Interviewer: The target is a transmembrane protein from Cupriavidus, possibly just one domain of it: MKTSTATNACMTRAASIGVGIAIALSFAYSLHFNPRWYGDNGPGVGKLPRTIVLDYMKQAYDTGRGAEAAKGYFSPKMVDHNPGSIELRDGEPIRHEIRQVIAEGLVVAVYHRVEAARGEPAVDVLDVFKTGAYTGRIAERRRFVQFPPAGEAAKTTHSGDAK

The starting nanobody, numbered sequentially like the target, is: QVQLQESGGGLVQPGGSLRLSCAASGSTFSFYSMGWYRQAPGKQRELVAAIYPDGSTNYADSVKGRFTISRDNAKNTVYLQMNSLKPEDTAVYYCTARYLLLGIEYWGQGTQVTVSS

This is the structural model for those sequences.
Amino acid sequence: MKTSTATNACMTRAASIGVGIAIALSFAYSLHFNPRWYGDNGPGVGKLPRTIVLDYMKQAYDTGRGAEAAKGYFSPKMVDHNPGSIELRDGEPIRHEIRQVIAEGLVVAVYHRVEAARGEPAVDVLDVFKTGAYTGRIAERRRFVQFPPAGEAAKTTHSGDAK
Amino acid sequence: QVQLQESGGGLVQPGGSLRLSCAASGSTFSFYSMGWYRQAPGKQRELVAAIYPDGSTNYADSVKGRFTISRDNAKNTVYLQMNSLKPEDTAVYYCTARYLLLGIEYWGQGTQVTVSS
């Protein structure tokens, strides 16, 4: 006579597994759909100032998500010292070459060349960022731009799209 | 500081002409895309014409053949020649300078154009 003593152990284990799965799904849901987890402090929390700035630039330039990058990495009270500055839009990637990064304390300077595109010539840019202490966000930006000498812009517009 | 100053607006009869000017100061704009937008009362601001660093142009369909944009980089000035003006062209006209790869956009204060009998 073969009586199943495994039936009681199986039912107990199935009930325990089901409770564990429900707890895990509730926790994952809270992490995934709770804006408090990343809305208040953003994705830069716990990162060095250099990493915060480079992660911003990767998202804004290399992936073409300028508006999304600003939402995550800029302080809501961010000061842009450059008149006429607007937020980069989400769109196609912007090709650039980072040539030098210098970080000291909360200040990060990035020298990069933005490649010609969209009918706009290539330019050398020095962006100086200041991060907020413990916020994981960029608090200030000052930008210096070196345009090519007059008459050289036309050489680089053949590959740009119309605006 | 970079500033754009429009001039040349005014009152004109239908079929008439005006020439708008926009002088840029504080930097050279030879590398910028320059343009004109307009906004009539109760309507959204719309592109009228643009001229790019390579000299190419773009026009709204409603103004093609009547309006001509040009630039004088030595004077940091962009022009809008408006011919065969219609009452529908009545608006405030704004000069712009843009360098979108860097997120740069400047606007003038606007100049009124009124086309009326």

Designer: Every structure and effect on binding here is a computed prediction, presumably a reasonable guess, and none is measured.

Interviewer: G103, in the binder's CDR3, shares a backbone hydrogen bond with target I86. Is G103T predicted to bind tighter or looser than our reference, the starting design?

Designer: Far looser. The mutant has no reliable pose, perhaps because threonine's branched side chain cannot fit where the backbones meet.

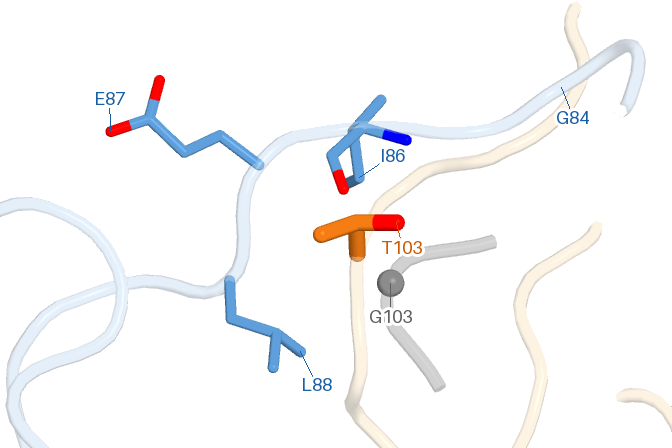
G103T laid onto the reference pose, with the old residue gray, the new one orange, and target G84, I86, E87 and L88 blue. Only one of the repeated predictions is pictured each time, with dashes for its possible hydrogen bonds; the description keeps to bonds found in a majority of the models.

Interviewer: CDR3's Y99 rests against target E120, P121 and F147 and hydrogen-bonds to the P121 backbone. What does Y99F do to predicted affinity?

Designer: Raises it, making this the reference. F99 loses the hydrogen bond but keeps the packing and adds target V123, suggesting this patch prefers a nonpolar ring. Binder L102 also gains target V125, and binder E105 forms a salt bridge with target R89.

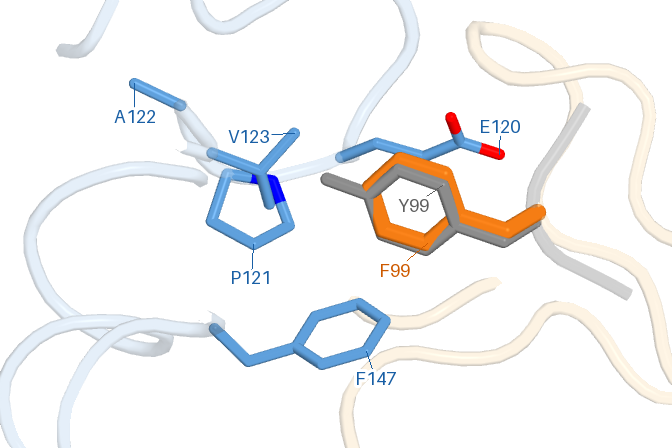
Y99F with target E120, P121, V123 and F147.

Interviewer: P53, in CDR2, lies against target G119. Is P53V modelled as affinity-enhancing, affinity-reducing or neutral?

Designer: Neutral, so proline stays. Valine only grazes target G119 and A153, and the salt bridge to target R89 disappears, apparently at little cost.

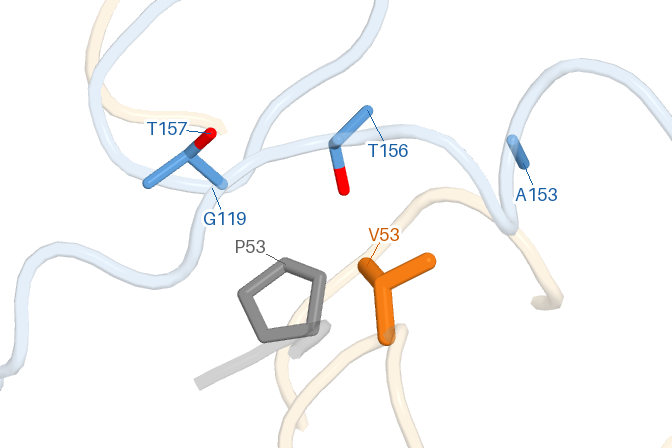
P53V with target G119, A153, T156 and T157.

Interviewer: CDR3's I104 just brushes target G84 and I86. Is I104L expected to bind more strongly or more weakly?

Designer: Neither; it is about on par, and isoleucine stays. Leucine skims target N82, G84, S85 and I86, while the bridge to R89 is lost. Probably neither side chain contributes much.

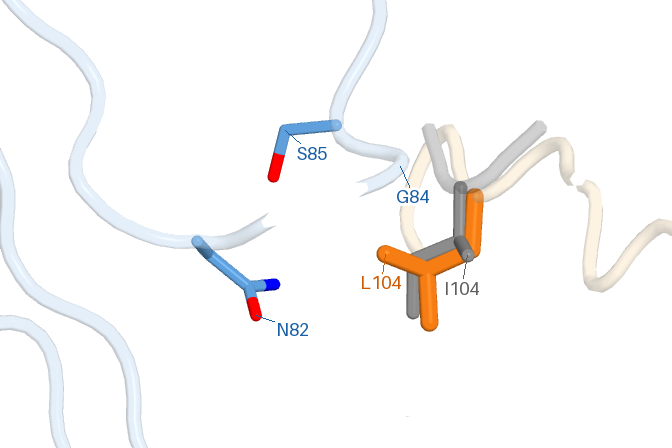
I104L with target N82, G84 and S85.

Interviewer: Back at binder G103, with its backbone bond to target I86, does G103K cost any predicted binding?

Designer: Yes, binding weakens, although lysine keeps that bond and lies along target I86, E87 and I94. Its flexible chain may escape the crowding better than threonine does, while still fitting less comfortably than glycine.

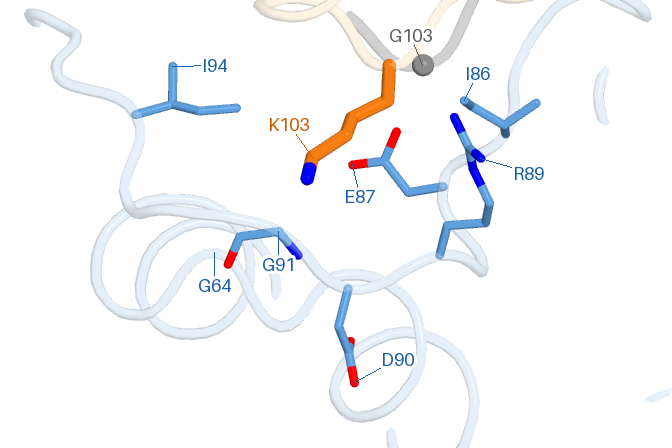
G103K with target I86, E87, R89 and I94.

Interviewer: Binder F99 contacts target E120, P121, V123 and F147. Nearby in CDR3, L101 contacts target I94, V114, A117, R118 and E120, and its backbone bonds to E120. Is F99Y+L101V predicted to bind worse?

Designer: Yes, far worse. Tyrosine regains its bond to target P121 but loses V123, and valine retains only target I94 and V114. Binder L102 loses target V125, though CDR2 picks up target R118 and E120. Undoing Y99F probably explains some of the drop, and losing the bond to E120 may add to it, but valine's effect isn't isolated.

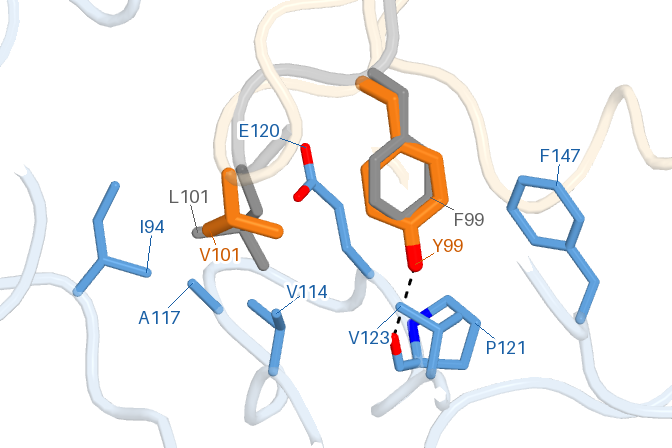
F99Y+L101V with target I94, V114, E120, P121 and F147.

Interviewer: L101S alone replaces that same well-packed leucine. Is the modelled binding tighter or looser?

Designer: Neither; it roughly matches the reference, which keeps leucine. Serine gives up the packing, and binder F99 loses target V123. However, serine preserves the backbone bond to target E120 and adds another hydrogen bond to it, which may compensate.

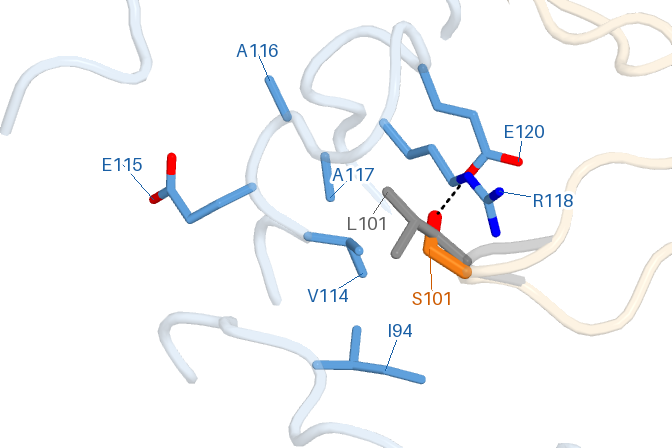
L101S with target I94, V114, A117, R118 and E120.

Interviewer: What does G103I, at the glycine paired with target I86, do to computed affinity?

Designer: Lowers it sharply, leaving no dependable pose. Like threonine, isoleucine branches right beside the backbone, where room seems scarce.

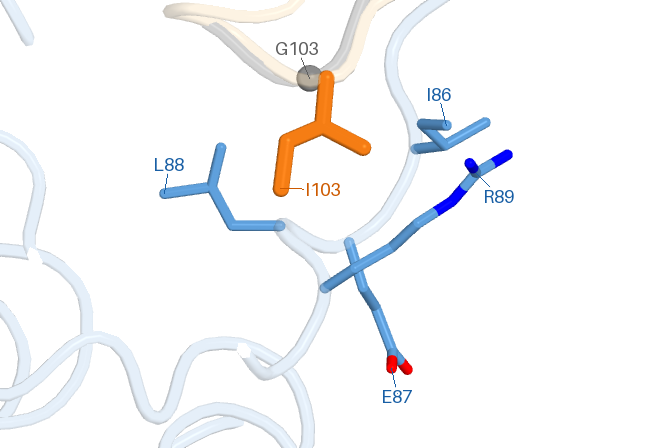
G103I laid onto the reference pose, with target I86, E87, L88 and R89.

Interviewer: CDR3's E105 bonds backbone to backbone with target G84, rests on I86 and forms the salt bridge with R89. How would you classify E105W?

Designer: As strongly affinity-reducing in the prediction. No convincing pose emerges. Tryptophan's bulk may disrupt the backbone pairing; the salt bridge alone is an unlikely explanation, since other mutants lose it harmlessly.

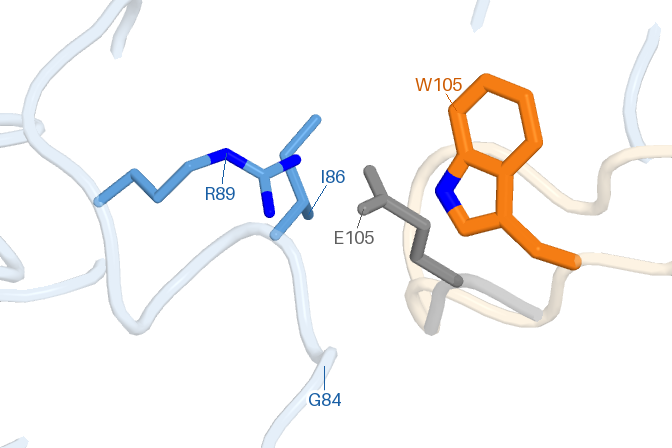
E105W with target G84, I86 and R89.

Interviewer: G103L+I104N changes both the glycine bonded to target I86 and the isoleucine brushing target G84 and I86. Stronger or weaker?

Designer: Much weaker, as modelled, and the binder's placement is uncertain. The other substitutions at 103 make leucine the likelier cause, but asparagine could contribute.

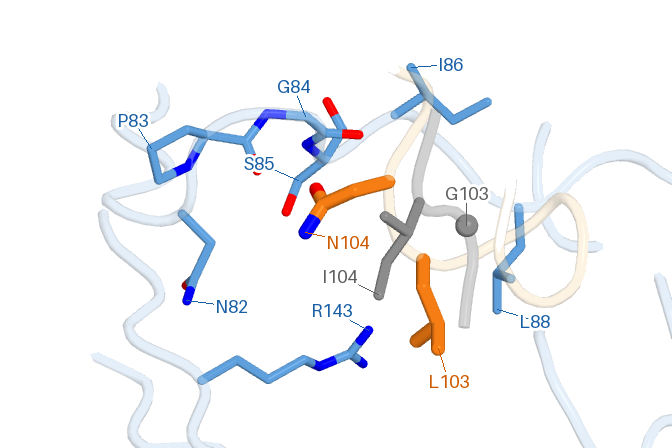
G103L+I104N laid onto the reference pose, with target G84, S85, I86 and R143.

Interviewer: CDR3's R98 sits near target R89, another positive charge. Does R98N cost anything?

Designer: No, predicted binding holds, and the reference is unchanged. Asparagine scarcely reaches target E120. Any relief from repulsion may be offset by binder E105 losing its salt bridge, or both effects may be small.

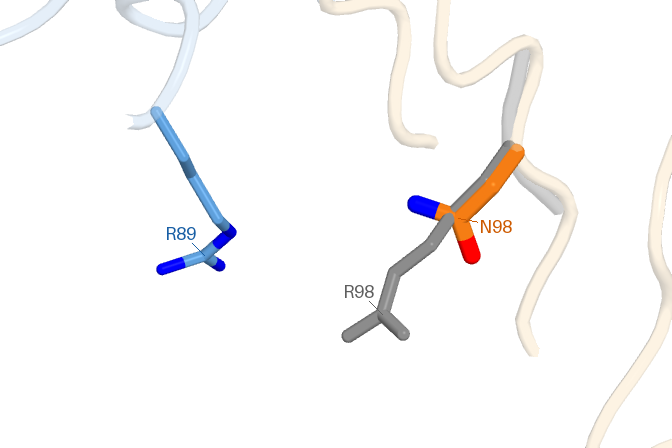
R98N with target R89.

Interviewer: CDR1's F31 covers target P121, F147, P148, A150 and A153, while binder F99 meets target E120, P121, V123 and F147. Is F31R+F99Y worse at binding?

Designer: Yes, it is predicted to be far worse, with no trustworthy pose. A long, charged arginine may suit that nonpolar surface poorly, but the unfavorable return to tyrosine comes with it, so the blame can't be cleanly assigned.

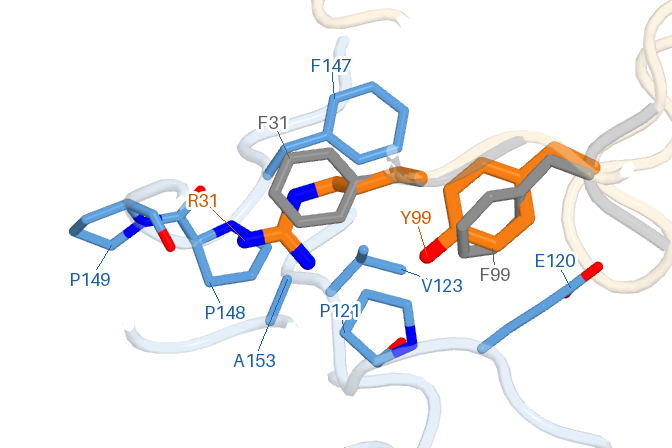
F31R+F99Y laid onto the reference pose, with target E120, P121, V123, F147 and P148.

Interviewer: F31S alone swaps that broadly contacting ring for a small polar group. Tighter or looser?

Designer: Tighter in the prediction, so F31S joins Y99F in the reference. Serine keeps only target F147. Both the repulsion from binder R98 and the salt bridge from binder E105 vanish at target R89. These contacts don't explain the gain, though the large ring appears dispensable.

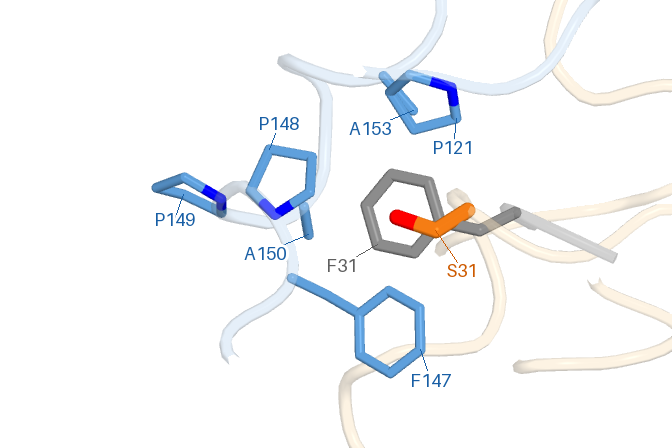
F31S with target P121, F147, P148, A150 and A153.

Interviewer: Binder P53 now only skims target G119, P121, A153 and A154. What does P53V do to expected affinity in this background?

Designer: Lowers it greatly. Valine finds no consistent contact and the binder shifts: its L101 loses target I94, and its L102 loses target V114 and V125. Since this mutation was neutral alongside F31, proline's rigidity may matter more with this version of CDR1.

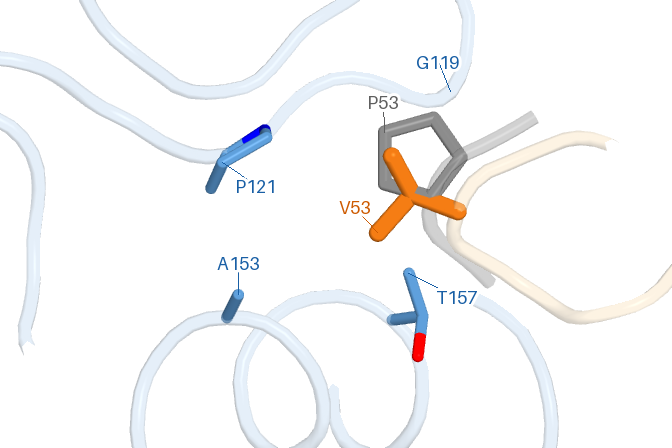
P53V with target G119, P121, A153 and T157.

Interviewer: CDR1's T28 leans on target F147, and P53 has those same faint contacts. How would you classify T28A+P53V?

Designer: As affinity-enhancing, by prediction, and both mutations carry forward. A28 still meets target F147 and V53 settles against target A153, although binder L102 loses target V114. Only T28A separates this from the previous mutant, so it makes the difference when valine is present. The contacts don't reveal why, and its effect alongside proline is unknown.

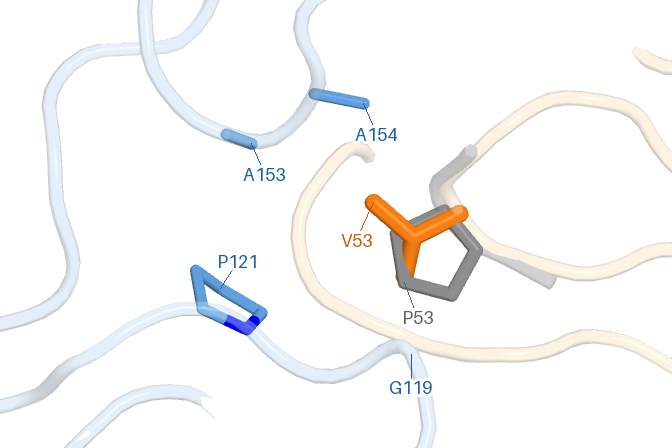
P53V in the T28A+P53V mutant, with target G119, P121, A153 and A154.

Interviewer: Binder E105 now lacks its salt bridge but still bonds to target G84 and rests on I86. Is E105S stronger or weaker?

Designer: Far weaker, as computed. The binder adopts a different pose, and serine makes no lasting contact. Glutamate's longer side chain may support the backbone pairing by lying against target I86.

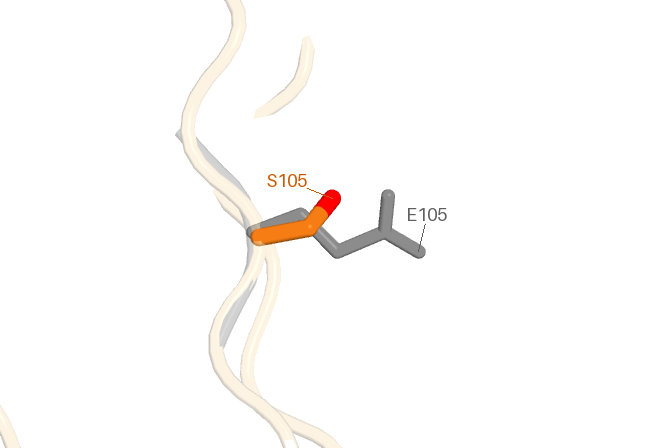
E105S, with the reference binder laid onto the new pose.

Interviewer: Which design comes out best overall?

Designer: T28A+F31S+P53V+Y99F, which has a confidently modelled interface and is predicted to bind far better than the start: QVQLQESGGGLVQPGGSLRLSCAASGSAFSSYSMGWYRQAPGKQRELVAAIYVDGSTNYADSVKGRFTISRDNAKNTVYLQMNSLKPEDTAVYYCTARFLLLGIEYWGQGTQVTVSS

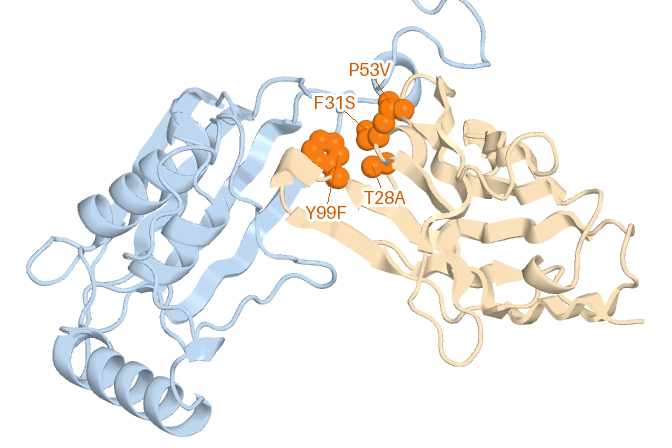
The final complex, with the target pale blue, the binder pale orange and the side chains of T28A+F31S+P53V+Y99F as orange spheres.

Interviewer: What does this target want from a binder?

Designer: The predictions favor an interface carried by CDR3, largely through backbone hydrogen bonds: binder L100 and L101 to target E120, L102 to target R143, G103 to target I86, and E105 to target G84. They prefer glycine at 103, glutamate at 105, and phenylalanine at 99 against target P121, V123 and F147. Position 101 accepts leucine or serine, both of which keep the bond to E120. Binder L102 on target V123, V125 and V145, and binder Y106 on target P83 and G84, supply further packing, though alternatives there are untested.

Outside CDR3, they favor small residues at 28 and 31 beside target F147, with valine at 53 a gain only together with A28. They offer no reward for I104L or R98N. They argue against adding a side chain at 103, especially a branched one, putting tryptophan or serine at 105, or combining Y99 with V101 or R31.